The target is the beta subunit of indolepyruvate ferredoxin oxidoreductase from Eubacteriales.

Target sequence: MGNLEASIVLAGVGGQGTLIAGKLLGILALKLGLDVKVSEVHGMSQRGGSVITYVKIGEEVHSPIIEDGTADYVLAFEEVEAVRWAALLKKEGVMIINNQQIKSLPVLMGQMQYPENIGEALSKSASEGTKIVEIDALDLAMEVGTSKAVNIVMMGALSNYLGVDEQLWREAIEEAFAAKPKTIPGNISAFEKGRKAGA

Starting minibinder sequence: MELLEIDVSEEVRDDSDESVDVEVGGKKFSVEFYFDPFFARVGYIIRIDLDDEDIKDAEYDPKTKKLYIKVRRRR

All structures and binding effects here are model predictions, so experiments might show something different.

Does p.Asp57Asn/p.Glu59Tyr push the binder's predicted affinity up or down? Up. Binder Asn57 keeps a hydrogen bond to target Tyr54 and now leans on target Trp85. Where Glu59 bonded to the backbone of target Ile65, Tyr59 bonds to that of Ile66 and lies against the target's Tyr54 and Ile65. A ring plausibly suits this largely nonpolar patch, though either replacement could be responsible. This candidate becomes the parent, the running best on which further replacements are made.

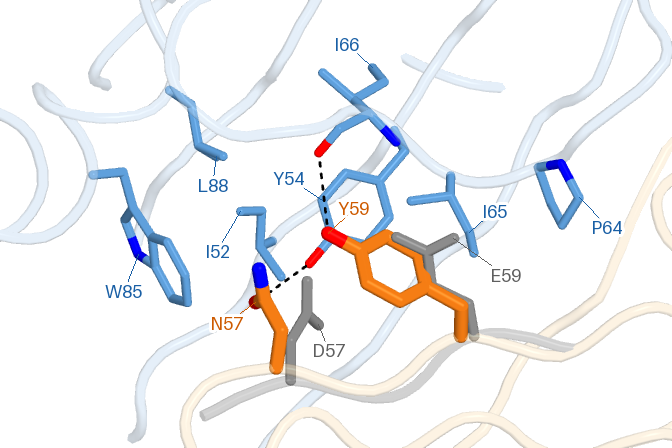
The p.Asp57Asn/p.Glu59Tyr sites, with old side chains in gray, new ones in orange, and target residues, including Tyr54, Ile65, Ile66 and Trp85, in blue. Only one of the repeated predictions is pictured each time, with dashes for its possible hydrogen bonds; the discussion ignores those that don't recur across predictions.

Is p.Phe39Glu expected to bind more tightly or more loosely than the parent? More loosely. Phe39, on the binder's helix, rests against target Leu19 and Val38, whereas the glutamate candidate cannot be placed reliably on the target. Pressing a charge against those hydrophobic side chains is probably costly.

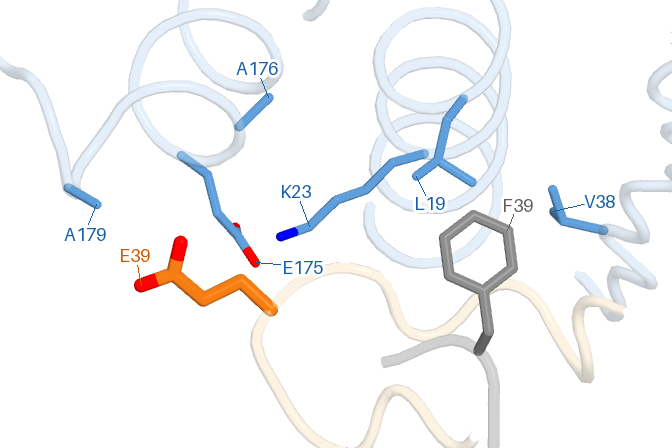
The p.Phe39Glu candidate laid onto the parent's pose, near target Leu19, Lys23 and Val38.

What is the predicted outcome of p.Tyr60Thr? A large reduction in binding. Tyr60, in the binder's fifth strand, only grazes target Pro64, yet no dependable arrangement of the complex emerges with threonine. So faint a contact does not explain the loss.

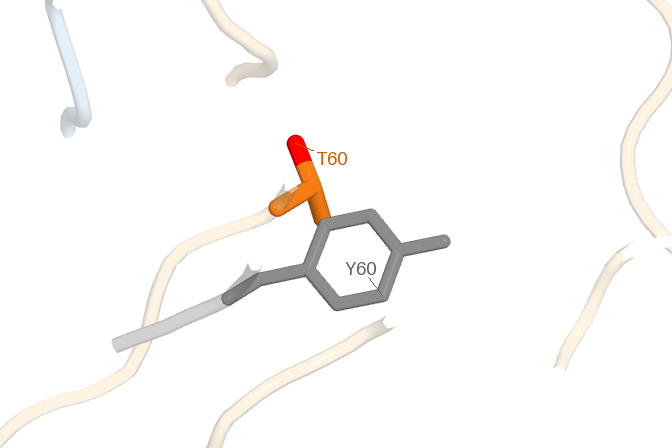
The p.Tyr60Thr site, with no target residue close enough to be drawn.

Does p.Ile46Gln/p.Arg47Tyr impair modelled binding? Yes, it does. In the parent's fourth strand, Ile46 forms backbone hydrogen bonds with target Glu40 and His42, while Arg47 lies along target His42, Gly43 and Met44. In the candidate, Gln46 merely brushes the target and Tyr47 retains only the His42 contact. The binder shifts, also losing a backbone bond from its Tyr44 to target Glu40 and a salt bridge from its Asp51 to target Arg84. Together, the replacements seem to loosen the pairing of binder and target strands.

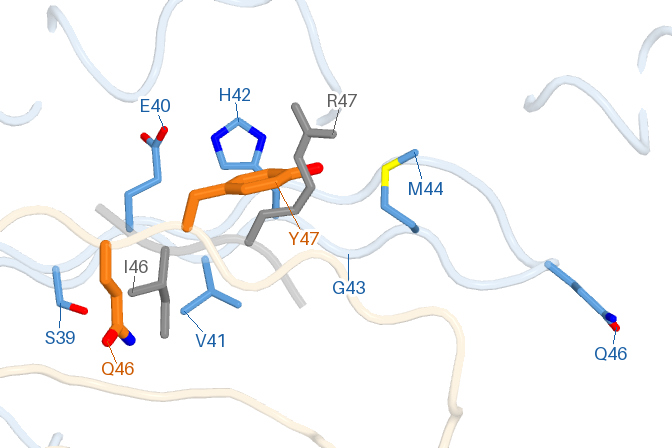
The p.Ile46Gln/p.Arg47Tyr sites beside the target stretch from Ser39 to Met44.

Which prediction fits p.Ala58Glu/p.Tyr59Gln: better, worse or a tie? Worse, by a wide margin. The parent's Ala58 lightly touches target Val41 and Tyr54, and its Tyr59 covers target Tyr54 and Ile65, but the candidate has no convincing binding position. A larger, charged residue may fit poorly at 58, or the ring may be missed at 59, and this pair cannot separate the two.

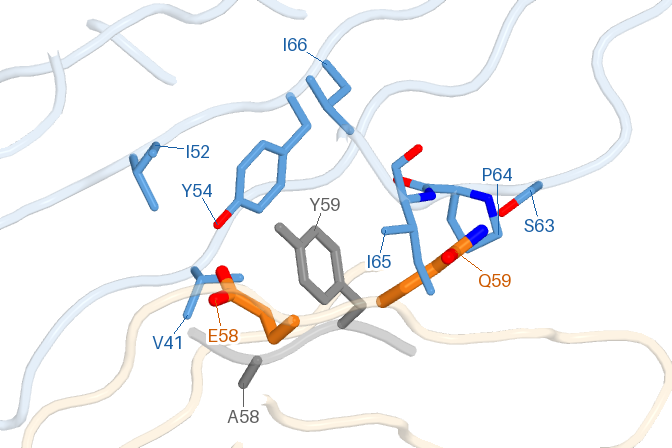
The p.Ala58Glu/p.Tyr59Gln candidate laid onto the parent's pose, near target Val41, Tyr54 and Ile65.

Would you expect p.Asp51Glu to move affinity up or down? Neither direction, it seems. This binder loop residue exchanges its salt bridge with target Arg84 for a hydrogen bond to the backbone of target Ser50, while binder Asn57 loses its bond to target Tyr54. These polar changes may roughly cancel, or each may matter little. The parent keeps Asp51.

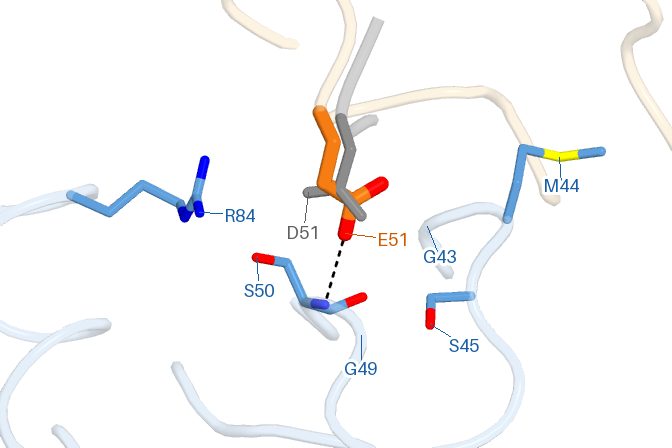
The p.Asp51Glu site, with target residues including Ser50 and Arg84.

Can you tell whether p.Gly43Ile is predicted to bind more tightly or more loosely than the parent? More loosely. Gly43 links the binder's helix to its fourth strand, just skimming target Val38 and Ser39, and with isoleucine the binder's placement becomes uncertain. This connection may need glycine's small size or its unusual backbone freedom.

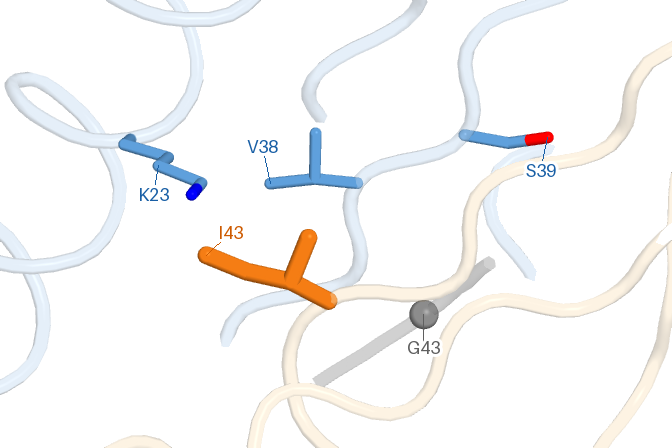
The p.Gly43Ile site near target Lys23, Val38 and Ser39.

What does p.Asp21Glu/p.Tyr59Glu do to computed binding? It reduces it. Binder position 21, in the second strand, makes no lasting contact with the target in either form. Glu59 still touches target Ile65 and hydrogen-bonds to target Ser63, but gives up the tyrosine's contacts with target Tyr54 and the Ile66 backbone. That points to Tyr59 as valuable, although an indirect effect from position 21 remains possible.

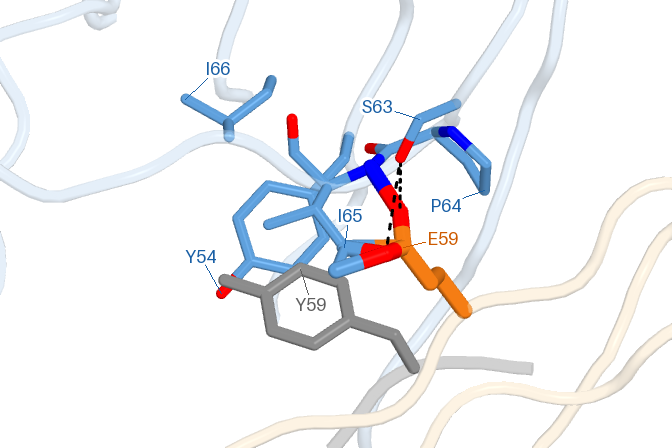
The p.Tyr59Glu site, with target Tyr54 and Ser63 through Ile66.

Does p.Phe38Met impair predicted binding? Yes, binding suffers. From the binder's helix, Phe38 spans Lys23, Gly26, Ile27 and Leu30 on a target helix, while Met38 reaches only Lys23 and Ile27. A broad, flat ring probably fills the space over the glycine better than a flexible chain does. Contacts gained elsewhere, including a salt bridge from binder Asp36 to target Lys23, do not make up the difference.

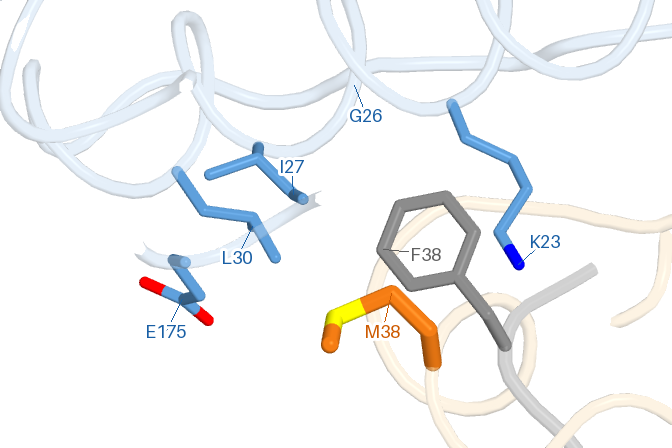
The p.Phe38Met site against target Lys23, Gly26, Ile27 and Leu30.

How would you tag p.Tyr44Ala: better, worse or a tie? Much better, according to the prediction. In the binder's fourth strand, alanine gives up the ring's contact with target Ser39 but keeps the backbone hydrogen bonds to target Val38 and Glu40. Binder Tyr60 gains a backbone hydrogen bond to that same Ser39, and binder Leu3 and Tyr59 now meet target Ile65 and Pro64, respectively, although binder Ile46 no longer rests on target Val41. Removing the bulky ring may let the neighbouring strand settle closer. This candidate is the new parent.

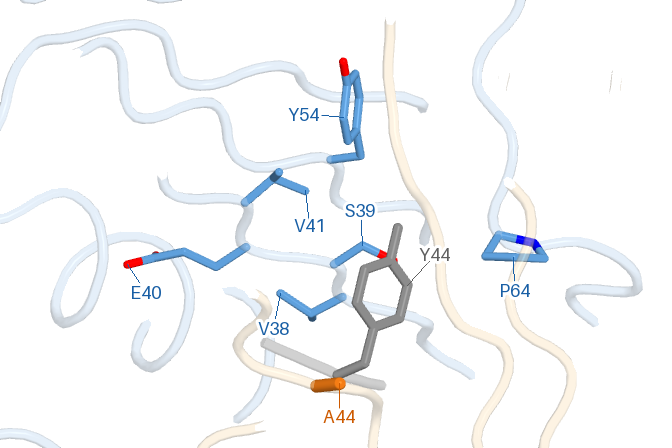
The p.Tyr44Ala site, with target Val38 through Val41, Tyr54 and Pro64.

Does p.Phe38Gln/p.Ala44Met send modelled affinity up or down? Sharply down. Binder Gln38 touches and hydrogen-bonds to target Lys23 but leaves the target's Gly26, Ile27 and Leu30, with binder Val42 picking up Gly26. Binder Met44 preserves the backbone pairing while restoring bulk. Lost hydrophobic coverage at 38 and crowding at 44 would both agree with earlier candidates, but their shares are unknown.

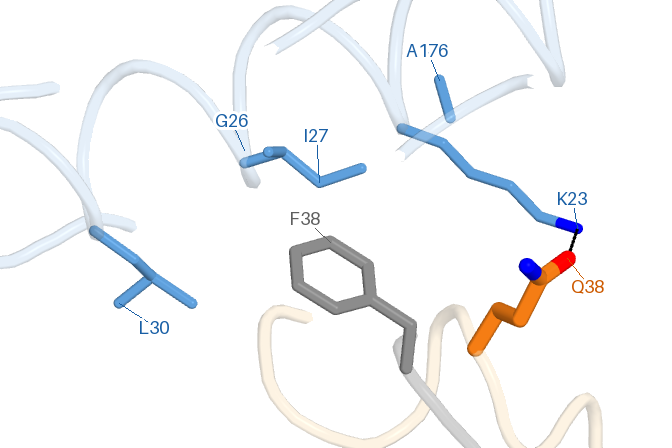
The p.Phe38Gln site near target Lys23, Gly26, Ile27 and Leu30.

Should we expect p.Asp61Tyr to hold the target more tightly or more loosely than the parent does? Far more loosely. Either side chain, projecting from the binder's fifth strand, lies against target Lys37 and Pro64, but only aspartate forms a salt bridge with the lysine. Binder Leu3 also loses target Ile65, and binder Tyr68 loses target Pro64. The charge pair probably helps anchor this part of the interface.

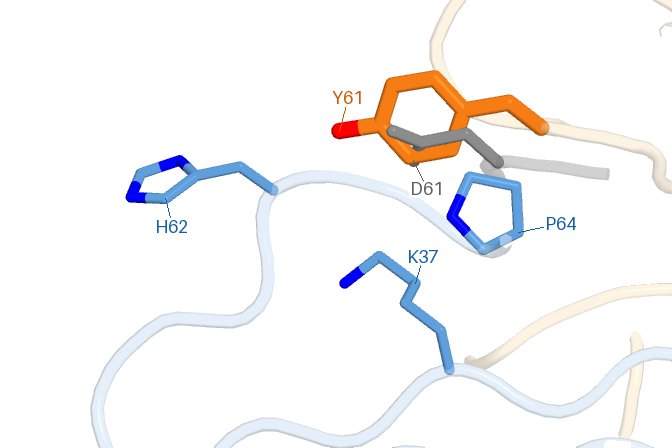
The p.Asp61Tyr site, with target Lys37, His62 and Pro64.

What binding outcome is computed for p.Phe38Ala/p.Ala58Arg? A steep reduction. The parent sets Phe38 on the target helix and Ala58 on target Val41, whereas the candidate yields no trustworthy complex. It removes a ring at one site and adds a long, charged chain beside a hydrophobic residue at the other, so either replacement or both could do the damage.

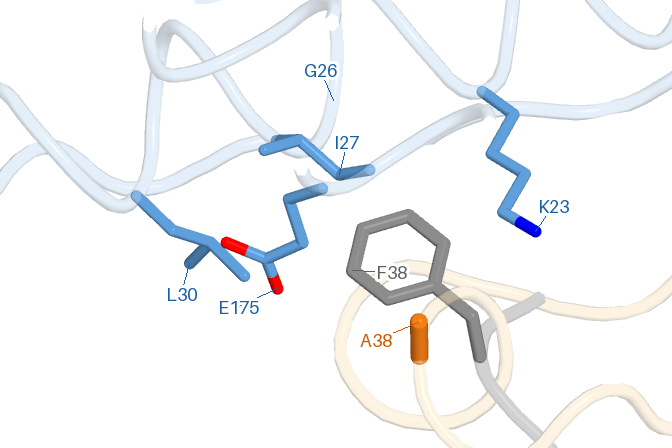
The p.Phe38Ala site beside target Lys23, Gly26, Ile27 and Leu30.

Does p.Phe39Met impair binding? No, it is predicted to improve it. Binder Met39 touches target Leu19, Lys23 and Val38, just as Phe39 does in the parent, so the contacts alone do not explain the gain. Methionine stays hydrophobic, unlike the glutamate tried here, and its flexibility may allow a closer fit than a rigid ring. The replacement is carried forward into the parent.

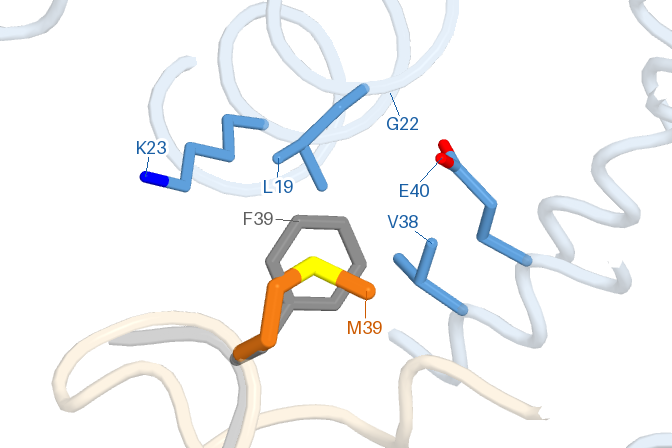
The p.Phe39Met site, with target residues including Leu19, Lys23 and Val38.

Is p.Ala58Tyr predicted to be better, worse or a tie? Far worse. Binder Tyr58 contacts target Val41 as alanine does, but binder Leu50 loses its own contact with that valine, and binder Arg47 loses a hydrogen bond to the backbone of target Gly43. The ring probably crowds its neighbours, which would also fit the losses in the paired candidates carrying glutamate or arginine at 58. The parent stands.

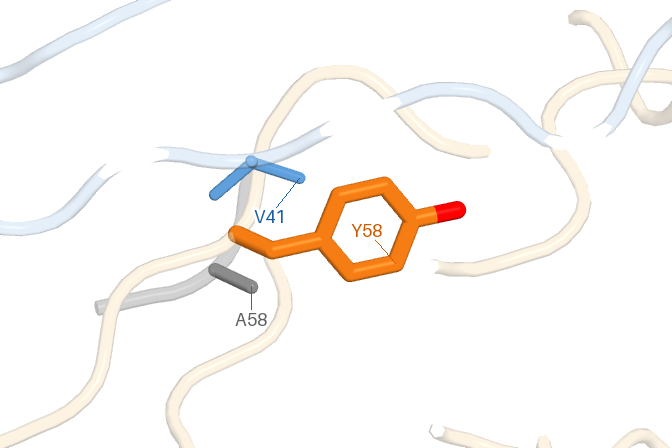
The p.Ala58Tyr site next to target Val41.

The best design overall is p.Phe39Met/p.Tyr44Ala/p.Asp57Asn/p.Glu59Tyr, which has a confidently modelled interface and is predicted to bind far better than the starting design.

Final sequence: MELLEIDVSEEVRDDSDESVDVEVGGKKFSVEFYFDPFMARVGAIIRIDLDDEDIKNAYYDPKTKKLYIKVRRRR

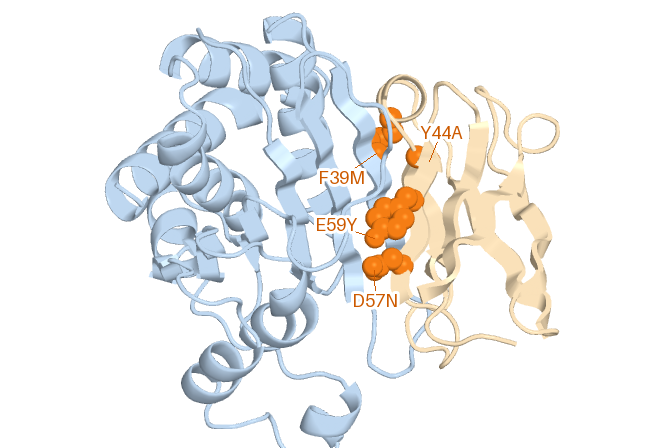
The whole final complex, with the target in pale blue, the binder in pale orange, and side chains that differ from the start as orange spheres.

What, then, does this target want from a binder? The predictions favor backbone pairing of binder residues 42, 44, 46 and 48 with target Val38, Glu40 and His42. On the binder's helix, they favor an aromatic Phe38 over target Gly26, Ile27 and Leu30, and a flexible, hydrophobic Met39 against target Leu19 and Val38. On its fifth strand, they favor Tyr59, introduced together with Asn57, beside target Tyr54 and Ile65, and a negatively charged Asp61 facing target Lys37.

They also favor keeping the binder small at Gly43, Ala44 and Ala58, and retaining its Tyr60 and its Ile46 and Arg47 pair. The changes to avoid are added bulk at those small positions, loss of the ring at 38, 59 or 60, an acidic side chain at 39, and loss of the charge at 61.